# Mutating a minibinder against a DUF6036 domain-containing protein

The target is a DUF6036 domain-containing protein, with this sequence: MIFEQDFTDFVQLLNDHQVKYMVVGAYALSFHGRPRHTGDLDIWIKPDAENAGKMVKVIAEFGFGQLGLAEEDFLRENYVTQLGYPPLRIDILNAISGVDFDEAYNTRLETEIDGLEISFISANDLIRNKRNVGRPKDIGDIEALEKLKKQQGDEPTQRKRGLRR

The starting minibinder is: MSEIVDKLIEALKKSGKLSKVPKYVLQYPKNKPGEFDLRLAIEAKGTLEELVEEVKKVLPEYEIVKAEKKNGVFIFIMRKKKKQ

Modelled complex:
Amino acid sequence: MIFEQDFTDFVQLLNDHQVKYMVVGAYALSFHGRPRHTGDLDIWIKPDAENAGKMVKVIAEFGFGQLGLAEEDFLRENYVTQLGYPPLRIDILNAISGVDFDEAYNTRLETEIDGLEISFISANDLIRNKRNVGRPKDIGDIEALEKLKKQQGDEPTQRKRGLRR
Amino acid sequence: MSEIVDKLIEALKKSGKLSKVPKYVLQYPKNKPGEFDLRLAIEAKGTLEELVEEVKKVLPEYEIVKAEKKNGVFIFIMRKKKKQ
Repeated sequence: MIFEQDFTDFVQLLNDHQVKYMVVGAYALSFHGRPRHTGDLDIWIKPDAENAGKMVKVIAEFGFGQLGLAEEDFLRENYVTQLGYPPLRIDILNAISGVDFDEAYNTRLETEIDGLEISFISANDLIRNKRNVGRPKDIGDIEALEKLKKQQGDEPTQRKRGLRR
Repeated sequence: MSEIVDKLIEALKKSGKLSKVPKYVLQYPKNKPGEFDLRLAIEAKGTLEELVEEVKKVLPEYEIVKAEKKNGVFIFIMRKKKKQ
């Protein structure tokens, strides 16, 4: 998986500021073996005061500081904040359907791609999220993810080389 | 939602109001599709009044709750108009 430079820079800033996050959406699907072309990066953040403060710093260092985002924007229930600099789009989600952040965070997949540390939502939690959303494309994604789990012998154990807890 | 911003950017390009590719922030509640607060921050040429008129023309289904110009950045907080 190869990120565009702007996505790499954003994720690196999340890491530098120790933000609790997980990549979700199309990039997570691709990581779990269902290829999906996307121009958007979807980031799920823990919506608490500590993370919100860190996010304000990340946004400023990423070059969006003058656009007026504050800590409260990362605490608003069920809000999405999209950073746009066409063709770049980064969606920052305060919540996703059907999954608790702390529970998902405990089972997140940590990996390293080309020197970049990245945290992804687990396949099980991604399936749970898509079942709760229930769009037609989500049904197909669920079927694909379930098939991939079955090919792995129903063991969700991941190759953890270089991963962190 | 990205379609809304794309439509506005295209119109501003055609009117000559964009000085460079704009940065924006779009915020919305995911679980309330009939209740949108649309915030756009657009780096563009012109006066705030000129930009307000372009936004009204391009997005007539939205009302402008707040409009502000600060350091060359235009910030709009918008809400979808309710059907009568």

Every structure and every effect on binding described here is a computational prediction, not a measurement.

## N31D/R39Y

N31D/R39Y leaves predicted binding about the same, so the starting sequence remains the working design. Binder loop residue N31 only grazes target N78, and the aspartate finds no lasting partner. In the binder's second strand, tyrosine trades the arginine's marginal contacts for packing against target L67, with no net benefit to the mutant.

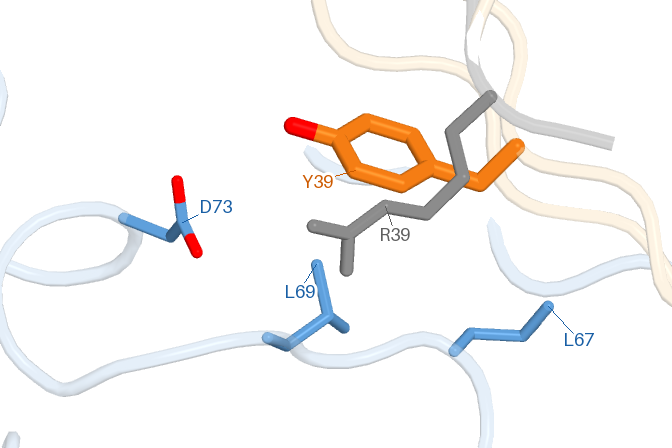
R39Y near target L67, L69 and D73, with the old binder overlaid on the new pose, the old side chain gray, the new one orange and target residues blue. Only one of the repeated predictions is pictured each time, with dashes for its possible hydrogen bonds; the discussion ignores those that don't recur across predictions.

## D6E/Q27L

The D6E/Q27L mutant is a better predicted binder and becomes the working design. In the binder's first strand, Q27 hydrogen-bonds to target D73 and T81. Leucine gives up those bonds but still touches both residues and reaches target L69, while binder L26 settles against target Q82. Because E6, in the binder's first helix, makes no steady contact here, the added nonpolar packing is the likelier cause, though neither mutation is tested alone.

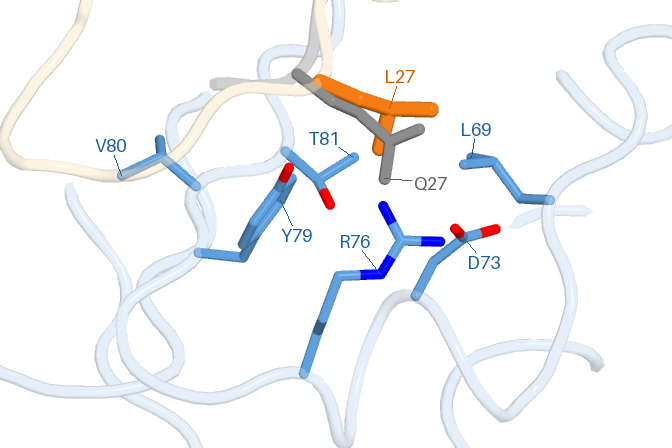
Q27L among target L69, D73, Y79 and T81.

## L26F/P29H

With L26F/P29H, predicted binding hardly changes, and neither first-strand mutation is kept. Phenylalanine reproduces the leucine's packing and backbone hydrogen bond with target Q82. Histidine retains the proline's contact with target Y79 and adds N78. Elsewhere, binder Y24 loses its hydrogen bond to target Q82 and binder K30 its packing against target V80, so gains and losses may cancel.

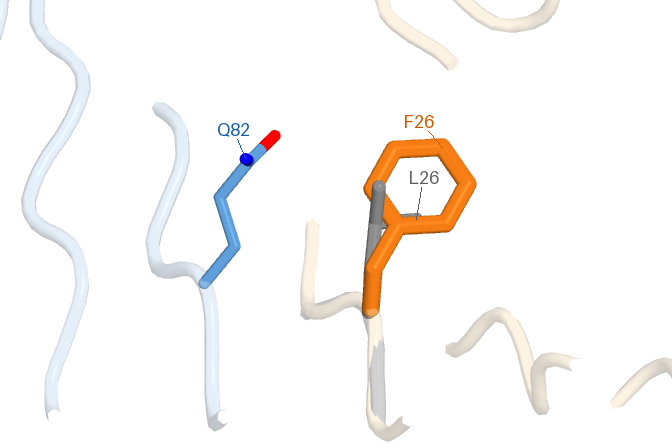
L26F beside target Q82.

## V21H/K23Q

V21H/K23Q gives neither a better nor a poorer predicted binder, and the working design stands. In this binder loop, V21 touches target Y85 and P86, whereas histidine touches only P86. Glutamine preserves the lysine's hydrogen bond to the backbone of target G63 and its contact with F64, but exchanges Y85 for L67 and a hydrogen bond to Q66. The loop appears to tolerate either arrangement.

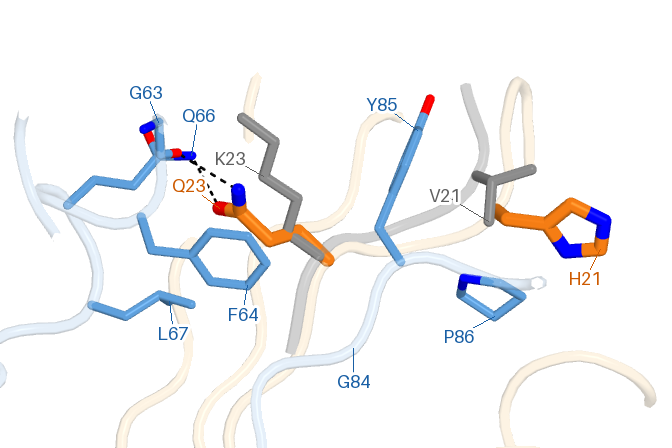
V21H and K23Q with target G63, F64, Q66, L67, Y85 and P86.

## R39Y/L40M

Predicted binding is weaker for R39Y/L40M, which is discarded. In the working design, binder R39 hydrogen-bonds to the backbone of target L67 and G68. Tyrosine instead lies against L67 and L69, and binder L27 loses its own contact with L69. Binder position 40 stays peripheral. Since R39Y was tolerated earlier, the cost may come from methionine, or from tyrosine competing with the newly introduced L27.

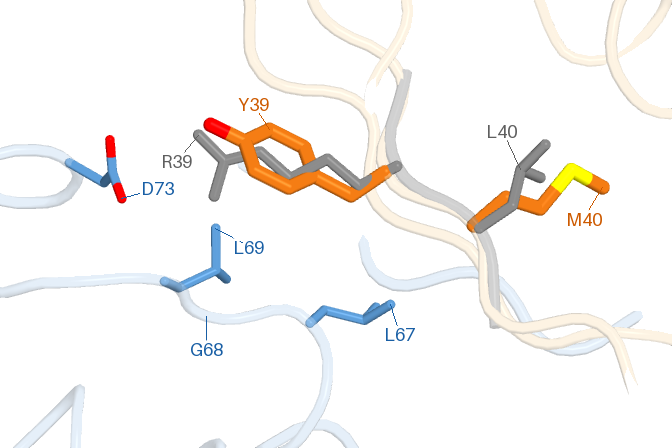
R39Y and L40M near target L67, G68, L69 and D73.

## M1P/P22S

M1P/P22S makes a poorer predicted binder and is set aside. Target P86 loses contact with both the binder's first residue and its V21. Binder position 22 only skims the target as either proline or serine, but proline restricts the backbone and may hold this loop in place. Either mutation could be responsible.

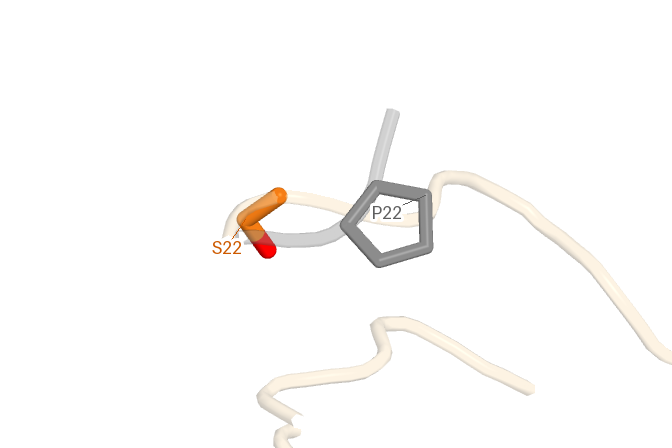
P22S, with no target residue close enough to be drawn.

## I9V/L27N

I9V/L27N weakens predicted binding, so the working design is unchanged. Asparagine forms hydrogen bonds to target R76, T81 and the V80 backbone, but gives up the leucine's packing against L69, D73 and T81. Polar groups must shed water to pair up, so new hydrogen bonds need not repay lost nonpolar contact. This reading agrees with Q27L, although shortening binder I9, a helix residue at the fringe of the interface, could also matter.

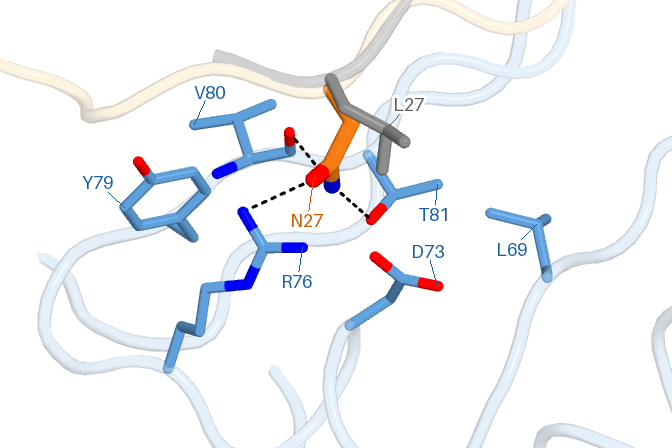
L27N among target L69, D73, R76, Y79, V80 and T81.

## I9T/Y24P

The I9T/Y24P mutant is a far poorer predicted binder and is dropped. In the binder's first strand, Y24 hydrogen-bonds to target Q82 and rests against Q82, G84 and P86. Proline keeps a backbone bond to G84 and touches Y85, but loses Q82 and P86, and the preceding binder loop sheds contacts too. Removing the aromatic ring and constraining the strand are plausible causes; a polar threonine might also unsettle the binder's helix.

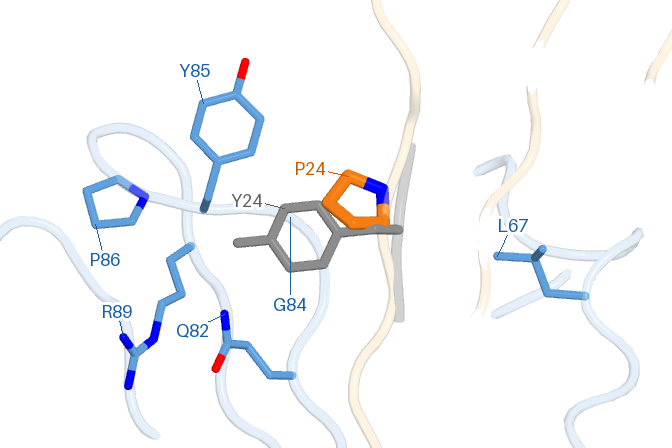
Y24P with target Q82, G84, Y85 and P86.

## Y24F/Y28I

Predicted binding is essentially unchanged by Y24F/Y28I, which is not carried forward. Phenylalanine loses the tyrosine's interactions with target Q82 but still covers G84 and P86, suggesting that the ring matters more than the hydroxyl. Farther along the binder strand, isoleucine maintains the backbone hydrogen bond and packing that Y28 makes with target V80.

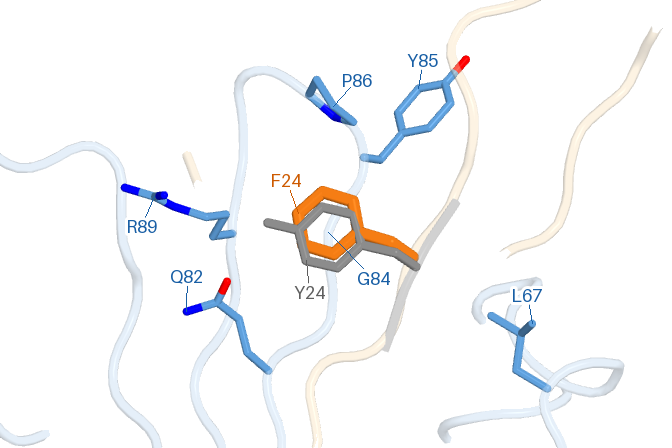
Y24F with target Q82, G84, Y85 and P86.

## P29H/D37P

P29H/D37P strengthens predicted binding, and both mutations join the working design. Histidine again adds target N78 to the contact with Y79. Binder loop residue D37 has no steady partner, whereas the proline's backbone accepts a hydrogen bond from target Y79. Binder E6 also gains a salt bridge to target R89, and binder K30 a hydrogen bond to the backbone of target A95.

Some contacts are lost, including binder L27 with target T81, and binder R39 approaches the like-charged target R76. Because P29H brought no gain alongside L26F, proline may be helping by shaping the loop, alone or together with histidine.

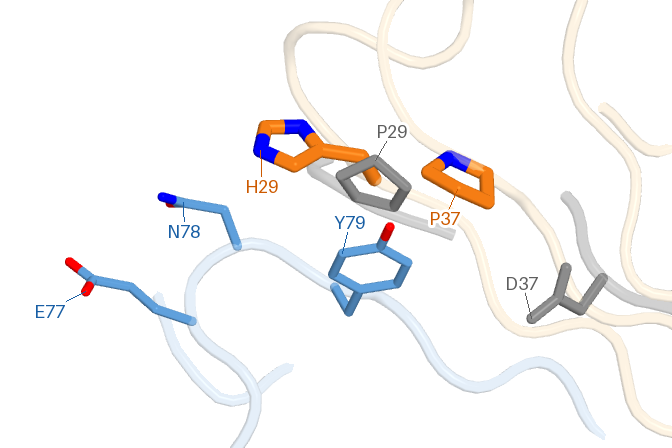
P29H and D37P near target E77, N78 and Y79.

## Y24L/Y28F

Y24L/Y28F yields a poorer predicted binder than the new working design and is rejected. Leucine holds the backbone bond to target G84 but, like proline before it, touches Y85 in place of Q82 and P86. The salt bridge from binder E6 to target R89 also disappears. Phenylalanine preserves the interactions with target V80 and adds Q82, which points to the missing ring at binder position 24 as the likelier cause.

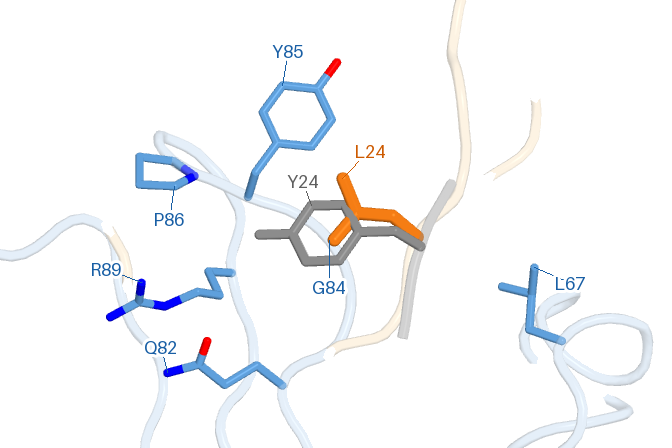
Y24L with target Q82, G84, Y85, P86 and R89.

## S2T/I42V

S2T/I42V has little effect on predicted binding and is not adopted. Near the start of the binder's first helix, threonine keeps the serine's contact with target R89 and adds a hydrogen bond to Q82. Binder position 42, in the second strand, only brushes target L67 with either side chain. Again, an extra hydrogen bond does not ensure a gain.

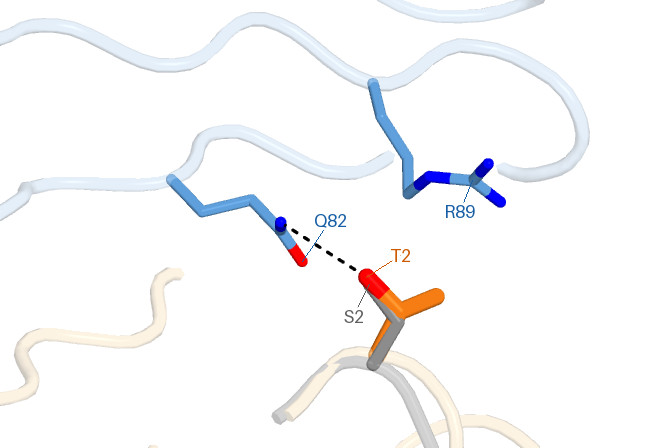
S2T beside target Q82 and R89.

## N31M/I42Y

Predicted binding becomes weaker with N31M/I42Y, and the working design stays. Both binder positions have only glancing contact with the target before and after, so their own contacts do not explain the result. The effect may be indirect: the hydrogen bonds from binder K30 to target A95 and from binder P37 to target Y79 are lost, as is the contact of binder L27 with target L69.

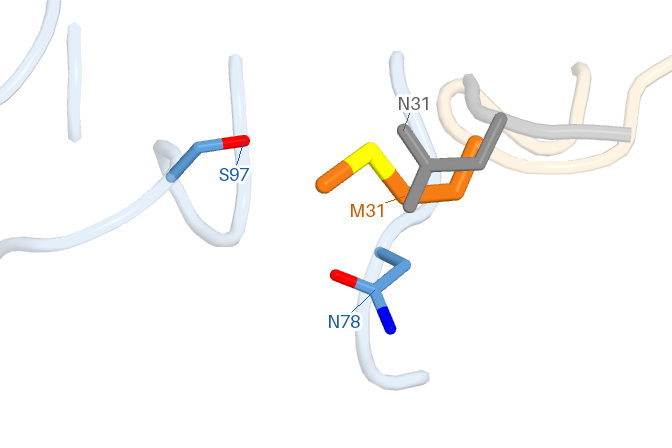
N31M near target N78 and S97.

## P22L/Y28F

For P22L/Y28F, predicted binding is far weaker, and neither mutation is retained. Phenylalanine engages target V80 just as tyrosine does. Leucine, like the proline, scarcely reaches the target, yet its binder neighbours V21 and K23 both lose target Y85, and V21 also loses target P86. Together with P22S, this suggests that proline organizes the loop. Y28F cannot be cleared, however, since both mutants carrying it are poorer predicted binders.

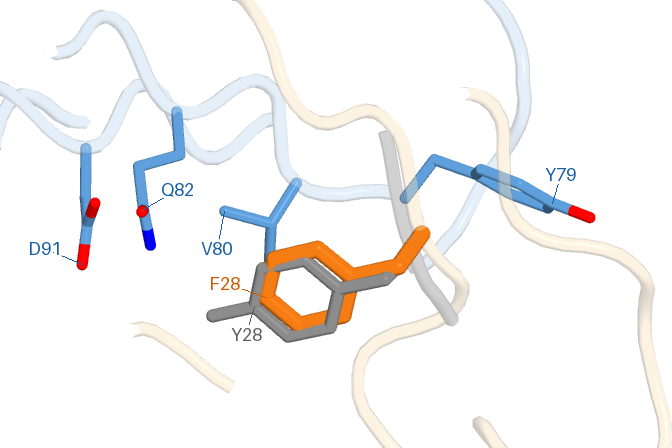
Y28F with target Y79, V80, Q82 and D91.

## V25I/E43R

V25I/E43R is a poorer predicted binder and is left behind. In the binder's first strand, isoleucine extends the valine's contacts with target L67 and L69 to F64 and L83. In the second strand, arginine forfeits the glutamate's hydrogen bond to target Q66, and binder R39 loses a salt bridge to target D73. These polar losses may outweigh the added packing, or the larger isoleucine may crowd its site.

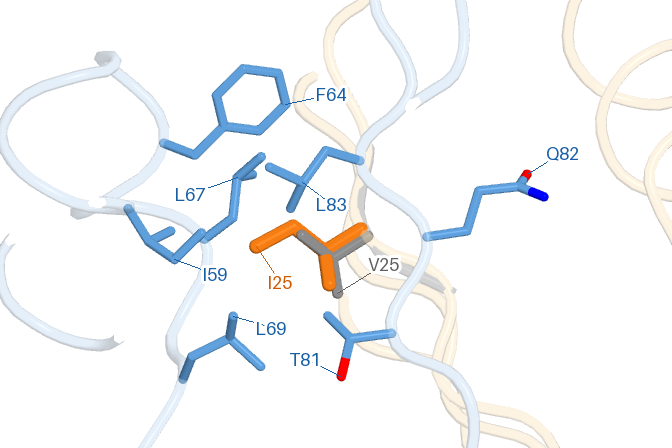
V25I among target F64, L67, L69 and L83.

## V21P/Y28W

V21P/Y28W is about level with the working design in predicted binding and does not replace it. Proline keeps the valine's contact with target Y85 but not P86. Tryptophan maintains the interactions with target V80 and reaches Q82, so there seems to be room for a large side chain. Binder N31 gains a hydrogen bond to target N78, while those to target A95 and Y79 are lost.

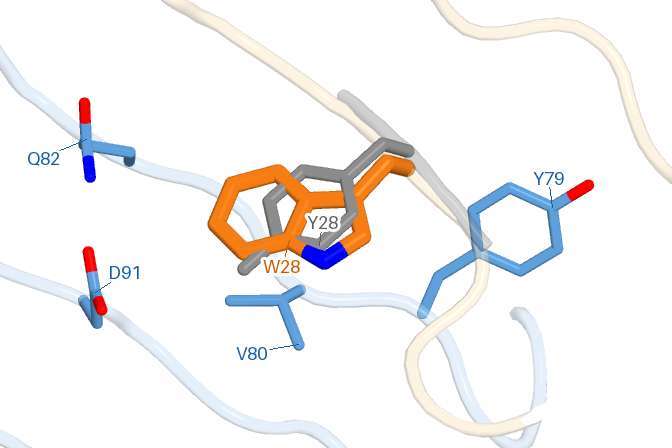
Y28W with target Y79, V80, Q82 and D91.

## Y24S/R39Q

Y24S/R39Q gives weaker predicted binding and is not kept. Of the tyrosine's interactions, serine retains only the backbone bond to target G84. Glutamine removes the arginine's possible repulsion with target R76, but also its salt bridge to D73 and hydrogen bond to the G68 backbone. The binder's helix gains contacts with target Y85 and P86 while losing R89. The result fits a need for a ring at binder position 24, though both mutations remove interactions.

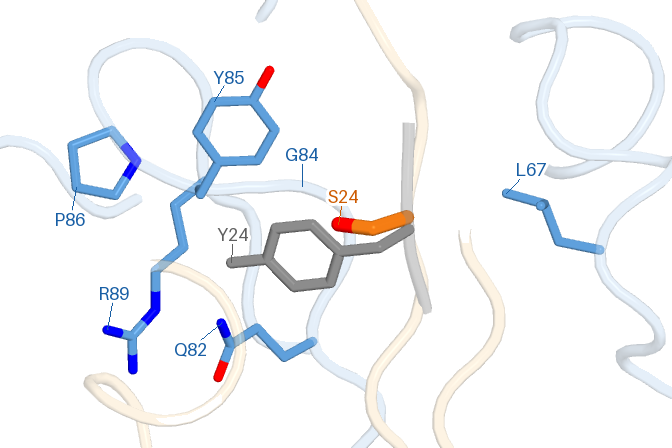
Y24S with target Q82, G84, Y85, P86 and R89.

## What the target wants from a binder

The best design carries D6E/Q27L/P29H/D37P and is a far better predicted binder than the start, with a confidently modelled interface. Its sequence is: MSEIVEKLIEALKKSGKLSKVPKYVLLYHKNKPGEFPLRLAIEAKGTLEELVEEVKKVLPEYEIVKAEKKNGVFIFIMRKKKKQ

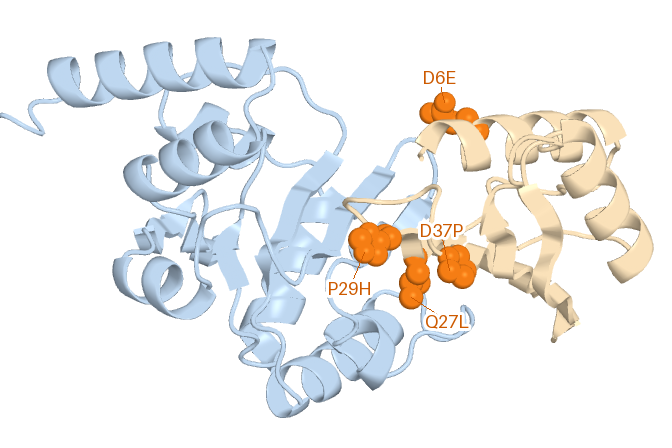
The final complex, with the target pale blue, the binder pale orange and the side chains of D6E/Q27L/P29H/D37P as orange spheres.

The predictions favor a binder strand that pairs with the target's backbone, joining binder positions 24, 26, 28 and 30 to target G84, Q82, V80 and N78. Along it, they favor an aromatic ring at 24 against target G84 and P86, valine at 25 against target L67 and L69, and leucine over a polar amide at 27, beside target L69. Binder positions 26 and 28 appear more permissive, accepting aliphatic or aromatic side chains.

Around that strand, the favored binder has H29 and P37 together at target Y79, and P22 to support the loop facing target Y85 and P86. Its charged residues E6, R39 and E43 meet target R89, D73 and Q66, respectively.

Since the mutations come in pairs, individual preferences remain inferences. With that caution, the predictions argue against removing the binder's aromatic ring at 24, replacing its P22, making position 27 polar, or giving up the polar contacts of R39 and E43 merely to add packing.